A tyrosine on one of the target's helices was the landmark of this site, its ring met by side chains from the starting binder's first and third helices. Further along lay a pair of strand aspartates and a nonpolar patch built around a phenylalanine. The target was a polymerase beta nucleotidyltransferase domain-containing protein from Pseudomonadota, and the design was a 92-residue minibinder that engaged it mainly through helix 3.

Target sequence: MPLDLRPDHLAMVMAILHRQVPDREVWAFGSRAKGGARRTSDLDLCVIGQTPLPYETAAHLRMDFSESDIPYTIDLVDWANTSPAFRRIIESERVVIKKPCG

Starting binder sequence: GEEELERIYEMLKEMFEELEEKAFESGKDLTKLKEFQILKRMLMAAKEKNKEGIRKSKKDPNLHRKFLKLEAQMNQLESDLNELIEKSKAAQ

Structure prediction before any mutation:
Amino acid sequence: MPLDLRPDHLAMVMAILHRQVPDREVWAFGSRAKGGARRTSDLDLCVIGQTPLPYETAAHLRMDFSESDIPYTIDLVDWANTSPAFRRIIESERVVIKKPCG
Amino acid sequence: GEEELERIYEMLKEMFEELEEKAFESGKDLTKLKEFQILKRMLMAAKEKNKEGIRKSKKDPNLHRKFLKLEAQMNQLESDLNELIEKSKAAQ
């Protein structure tokens, strides 16, 4: 598996992402993608796009993750708010977990 | 340094959530609230300290990565704050 994540947690994450950001590509990065994660490690996600997520969409994502049974933090990073230096780090670690629908 | 900025960021998130709740209660101009003014000032100060951390950590890849992530997080919080303000004005 390219991602160090329980299948039931991944299913919850995917359901939330498909509901809230069907048109966005999403990458996992950080320790669960590159190796070295512990059971309590955060899941780092990056939502790809040239423009920031609308406020309502970002708020709904955070609320849905907060209401899930996932016991660790889901850190959502909006690509549009990242520096070139951080983008290079994310790109080097990434696992593509969601493609845009349609 | 970096750990202190992480704690400050978490506190700023809590302050934002409280401001967000007030925006939904009344539709008043959030820019006139002391809570907004304090949040904005603290966020800007935290961003400036984080820039210093980015510069000083160039030779420590693990620490540098943490400051770069905080930069993205603080930029997102600023974007959310700006959009919340715009939405509160449109509701009047």

Every structure and every effect on binding described here was computed by a predictive model, and none was measured.

The first candidate carried p.Glu83Gln, in helix 3. The binder's glutamate had rested against that tyrosine, target Tyr55, and hydrogen-bonded to its backbone. The change brought a large predicted gain and became the reference, the design on which further changes were made. Gln83 kept those contacts, leaned on target Pro54 and added a hydrogen bond to the backbone of target Leu53, although binder Lys87 slipped off Tyr55. An amide can donate a hydrogen bond to a backbone carbonyl where a carboxylate cannot, which probably explained the gain.

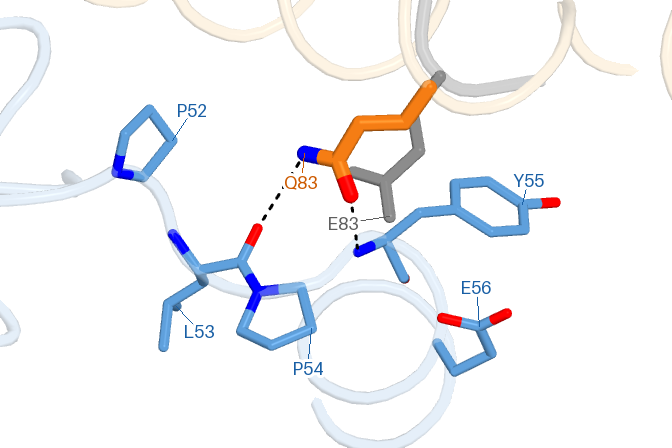
The change p.Glu83Gln, with the old side chain in gray, the new one in orange and target residues, including Leu53, Pro54 and Tyr55, in blue. Only one of the repeated predictions is pictured each time, with dashes for its possible hydrogen bonds; the text goes by what most predictions agree on, which may be fewer bonds.

In helix 1, p.Met11Arg replaced a methionine that had no lasting contact with the target. It was predicted to be tolerated, without benefit, and was not kept. The arginine found no partner on the target either.

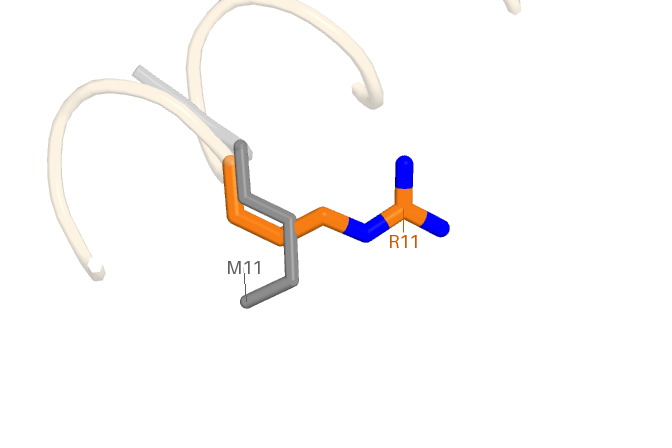
The change p.Met11Arg, with no target residue near enough to draw.

Next came p.Lys69Leu. This helix 3 lysine had formed salt bridges with target Asp44 and Asp75 while lying against Asp75 and Phe86. The candidate came out far behind in the prediction. Leucine retained only the Phe86 contact, suggesting that hydrocarbon alone was not enough here and that the aspartates needed a positive charge opposite them.

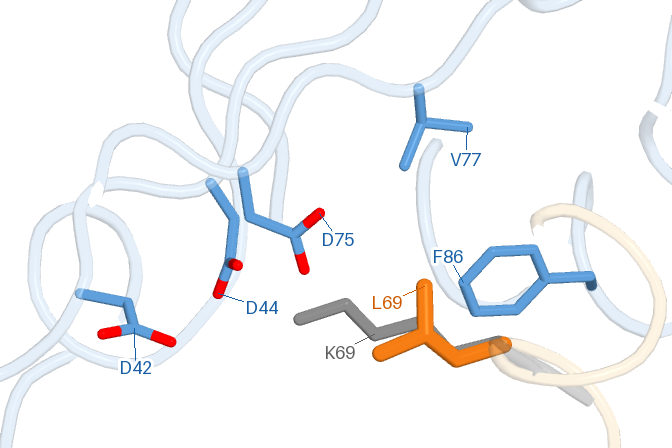
The change p.Lys69Leu beside target Asp44, Asp75 and Phe86.

The change p.Gln76Tyr altered a helix 3 glutamine that hydrogen-bonded to the backbone of target Asp78 and touched both Asp78 and Asn81. The prediction was essentially level, so the reference stood. Tyrosine gave up the hydrogen bond but lay against target Ala58, Leu76 and Asp78, and binder Lys87 returned to target Tyr55. The new packing may have offset the lost polar contact.

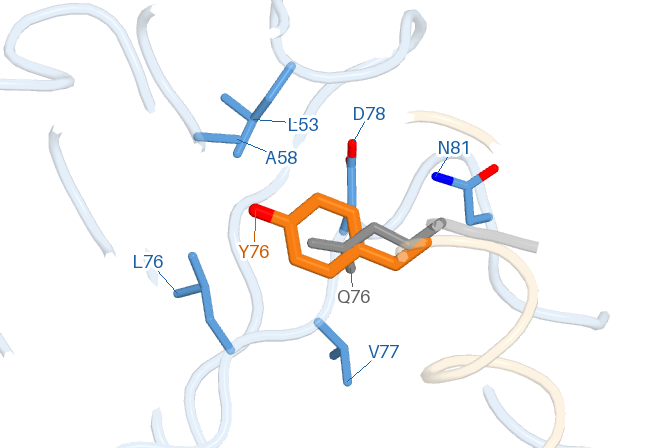
The change p.Gln76Tyr among target Ala58, Leu76, Asp78 and Asn81.

One turn earlier in the helix, p.Ala72Phe put a ring in place of a methyl group that sat against target Thr82 and Phe86. A large predicted loss followed. The phenylalanine reached more of the target, adding Val77, Asp78 and Asn81, but its neighbours suffered: binder Asn75 lost its packing and backbone hydrogen bond with target Asn81, and binder Gln76 lost its bond to the Asp78 backbone. The ring seems to have acted as a wedge where the surfaces already fitted closely.

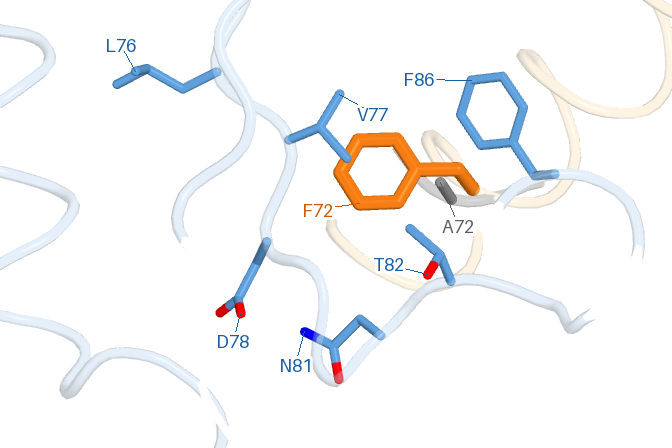
The change p.Ala72Phe with target Val77, Asp78, Asn81, Thr82 and Phe86.

Binder Ser79, also in helix 3, only grazed target Pro52 and Asn81 before it was changed in p.Ser79Ile. This was predicted to be severely damaging. Isoleucine settled against Asn81, binder Gln76 gained a hydrogen bond to that residue, and binder Lys87 met target Tyr55. However, binder Asn75 lost its hold on Asn81, and binder Ala72 parted from target Thr82. The branched side chain probably disturbed the seating of this stretch of helix.

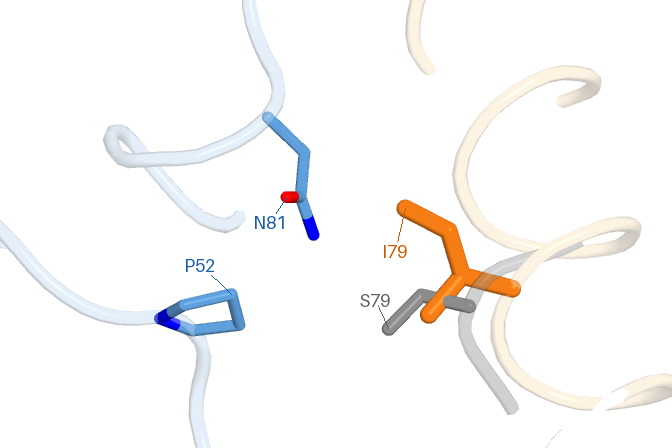
The change p.Ser79Ile next to target Pro52 and Asn81.

With p.Arg65Met, the change fell on a helix 3 arginine in mixed surroundings: it formed a salt bridge with target Glu93 and lay against Ile89, but was also near the positive charge of target Lys34. The candidate finished well behind the reference in the prediction. Methionine moved to target Phe29 and Phe86. Binder Lys69 shifted its packing from target Asp75 to Val77, and binder Gln76 came away from target Asn81. Apparently the arginine's contacts were worth more than any relief from repulsion.

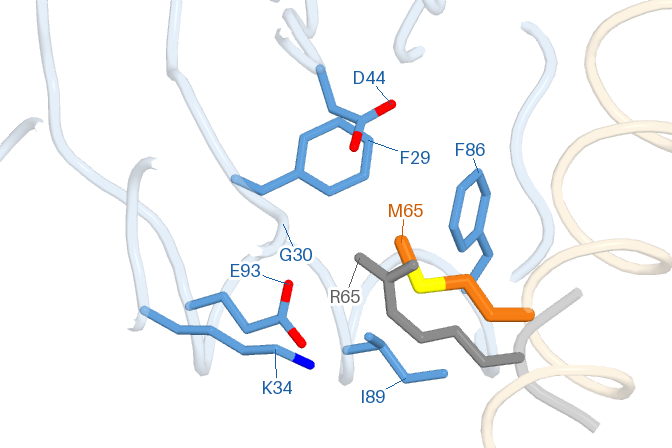
The change p.Arg65Met with target Phe29, Lys34, Phe86, Ile89 and Glu93.

The candidate p.Asp80Met exchanged a helix 3 aspartate that touched target Tyr55 and formed a salt bridge with target Arg62. It was predicted to be advantageous and became the reference, now carrying p.Asp80Met/p.Glu83Gln. Methionine gave up the salt bridge, stayed against Tyr55 and extended to target Ala58, while binder Lys87 regained its contact with Tyr55. The longer side chain likely filled the space beside the tyrosine better.

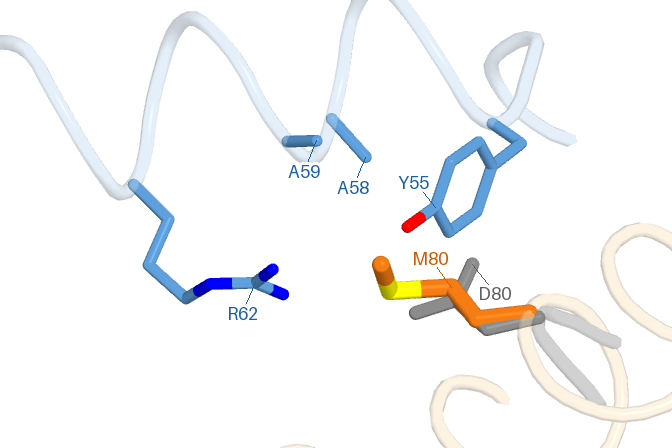
The change p.Asp80Met facing target Tyr55, Ala58 and Arg62.

In helix 2, p.Ile38Val shortened an isoleucine that made no regular contact with the target. There was neither a predicted gain nor a loss, and the reference was retained. Valine likewise stayed out of the interface.

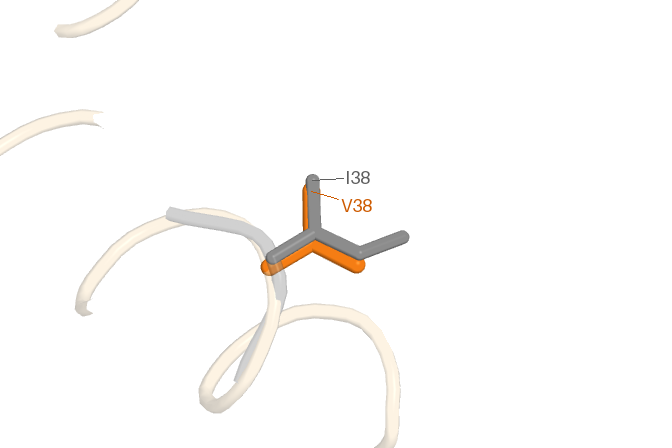
The change p.Ile38Val, with no target residue within drawing range.

The nearby p.Phe36Tyr added a hydroxyl to another helix 2 residue with no settled target partner. This candidate came out even in the prediction and was set aside. The tyrosine made no persistent contact across the interface.

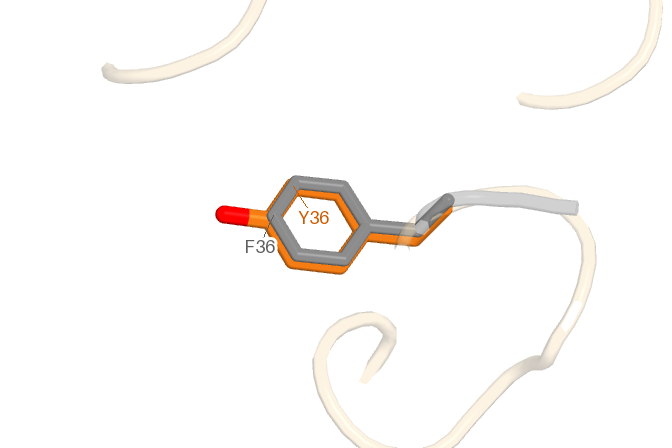
The change p.Phe36Tyr, too far from the target for any of its residues to appear.

Back in helix 3, p.Leu68Phe enlarged a leucine that nestled against target Ala85 and Phe86. The predicted loss was large. Phenylalanine touched the same residues, so the contacts did not explain the result; a rigid, flat ring may simply have fitted this patch less well.

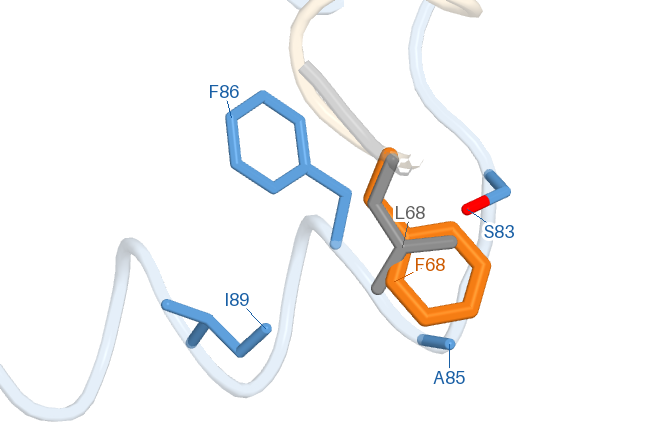
The change p.Leu68Phe near target Ala85, Phe86 and Ile89.

The change p.Met44Ser took a helix 2 methionine with no stable target contact down to a small polar residue. The prediction hardly moved, and the reference was unchanged. Serine did not engage the target either.

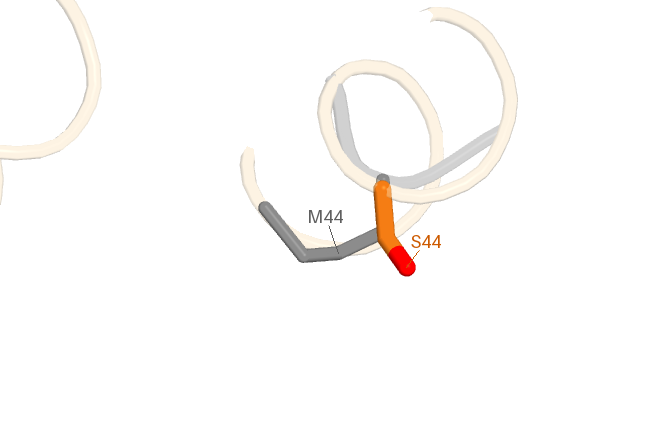
The change p.Met44Ser, with no target residue close enough to show.

A charge reversal in the same helix, p.Glu48Lys, involved a glutamate that lay outside the interface. It was predicted to be tolerated but was not carried forward. The lysine also lacked a target partner, which presumably made the sign of the charge unimportant.

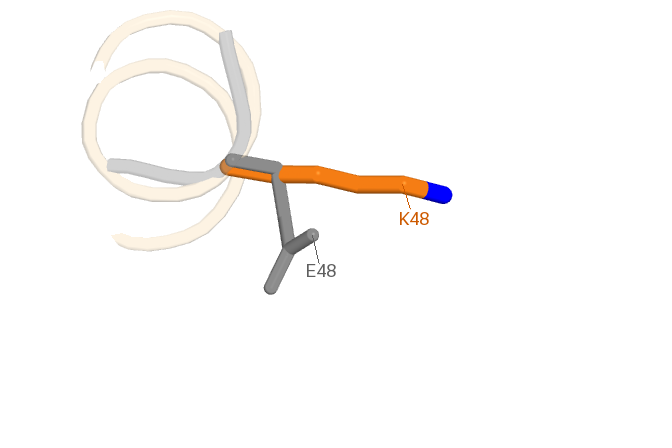
The change p.Glu48Lys, without any nearby target residue to display.

Binder position 80 changed again in p.Met80Glu, replacing the methionine that lay against target Tyr55 and Ala58. The two designs came out about level in the prediction, and methionine stayed. Glutamate preserved both contacts and restored the salt bridge to target Arg62. Since methionine and glutamate both reached Ala58 and the shorter aspartate had not, length appeared to matter more than charge here.

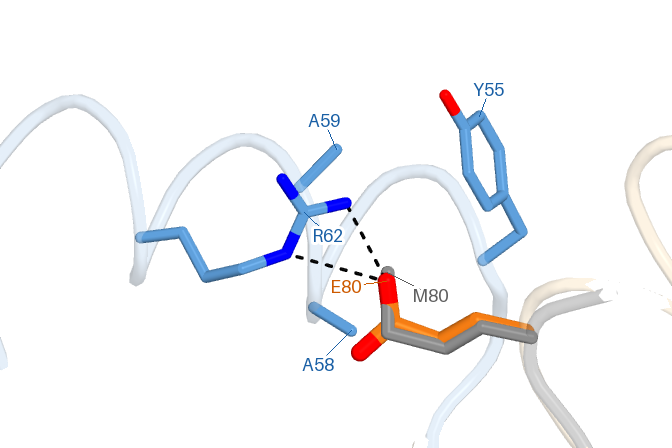
The change p.Met80Glu opposite target Tyr55, Ala58 and Arg62.

In p.Gln83Tyr, an aromatic ring replaced the glutamine that bonded to the backbones of target Leu53 and Tyr55 and rested on Pro54 and Tyr55. The result was a predicted loss. The new tyrosine still touched Tyr55 but made neither hydrogen bond; binder Met80 also lost target Ala58, and binder Lys87 lost its contact with Tyr55. Ring packing seemed a poor substitute for the amide's grip on the main chain.

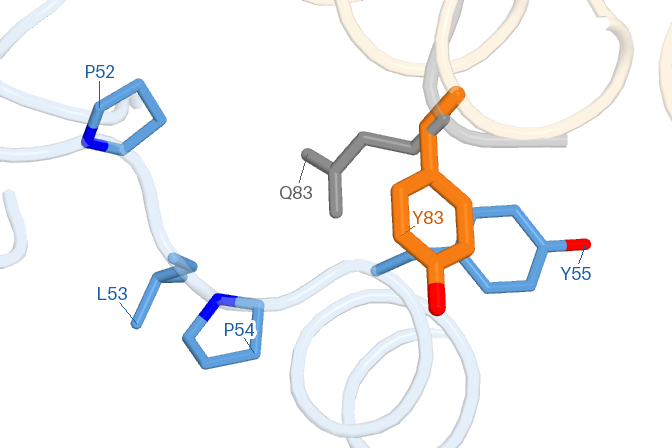
The change p.Gln83Tyr alongside target Leu53, Pro54 and Tyr55.

The candidate p.Gln76His altered a glutamine that, in this reference, hydrogen-bonded to the backbones of target Leu76 and Asp78 and lay against Asp78 and Asn81. It was predicted to be tolerated, with no advantage, so glutamine remained. Histidine merely brushed target Ala58, Asp78 and Asn81. The contacts did not account for so small an effect, though together with the earlier tyrosine it suggested that this position's hydrogen bonds contributed little overall.

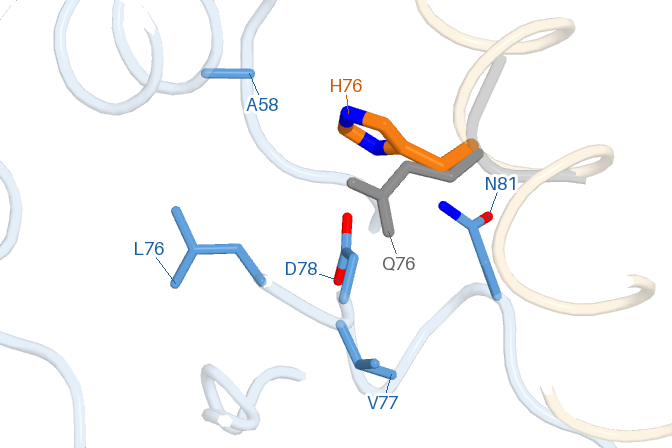
The change p.Gln76His with target Ala58, Leu76, Asp78 and Asn81.

The change p.Gln83Glu returned the starting carboxylate in place of the amide that linked the backbones of target Leu53 and Tyr55. In the prediction it fell far behind. Glutamate kept the Tyr55 contacts but lost Leu53 and Pro54, and binder Met80 came away from target Tyr55 and Ala58. This supported the inference that a well-placed hydrogen-bond donor at position 83 also helped seat its neighbours.

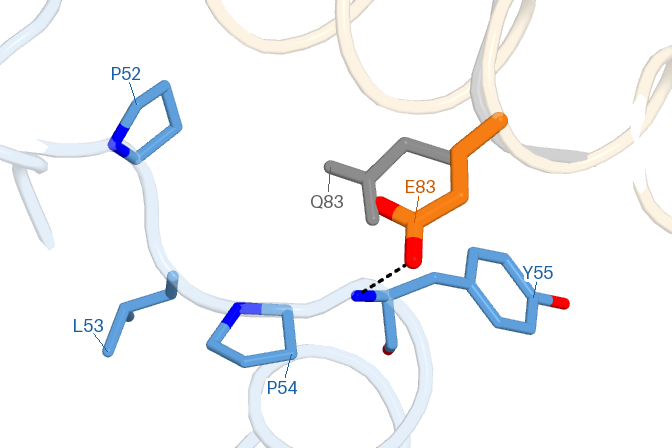
The change p.Gln83Glu beside target Pro52, Leu53, Pro54 and Tyr55.

The best design overall was p.Asp80Met/p.Glu83Gln, which came out far ahead of the start in the prediction and had a confidently modelled interface.

Final binder sequence: GEEELERIYEMLKEMFEELEEKAFESGKDLTKLKEFQILKRMLMAAKEKNKEGIRKSKKDPNLHRKFLKLEAQMNQLESMLNQLIEKSKAAQ

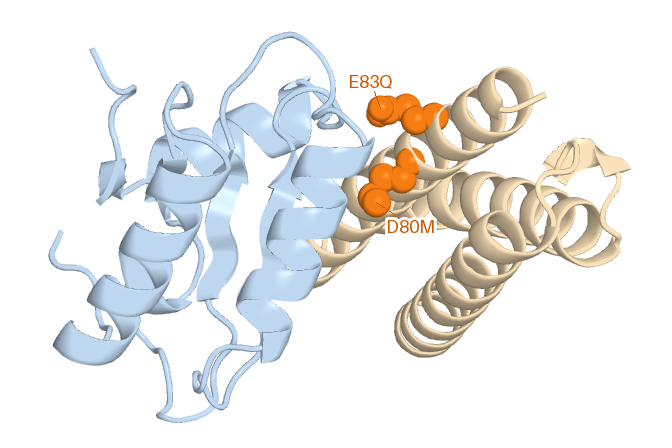
The whole final complex, with the target in pale blue, the binder in pale orange and the side chains changed by p.Asp80Met/p.Glu83Gln as orange spheres.

Taken together, the predictions favored a binder that enclosed target Tyr55 and bonded to the backbone beside it. That meant glutamine at binder position 83, in preference to glutamate or tyrosine, and a long side chain at 80, either methionine or glutamate, able to reach target Ala58. Binder Phe16, Glu20, Leu84 and Lys87 completed the enclosure, with Glu20 and Lys87 pairing with target Arg62 and Glu56 respectively, although none of these was varied.

Toward the other end of helix 3, the predictions favored positive charges: binder Lys69 for target Asp44 and Asp75, and binder Arg65 for target Glu93. They also favored a close fit from modest side chains, namely leucine at 68, alanine at 72 and serine at 79, with the latter two leaving binder Asn75 able to bond to the backbone of target Asn81. Binder position 76 accepted glutamine, tyrosine or histidine, and the changes outside the interface made little predicted difference. The things to avoid were nonpolar replacements at 65 and 69 and extra bulk at 68, 72 and 79, even when the larger residue touched more of the target.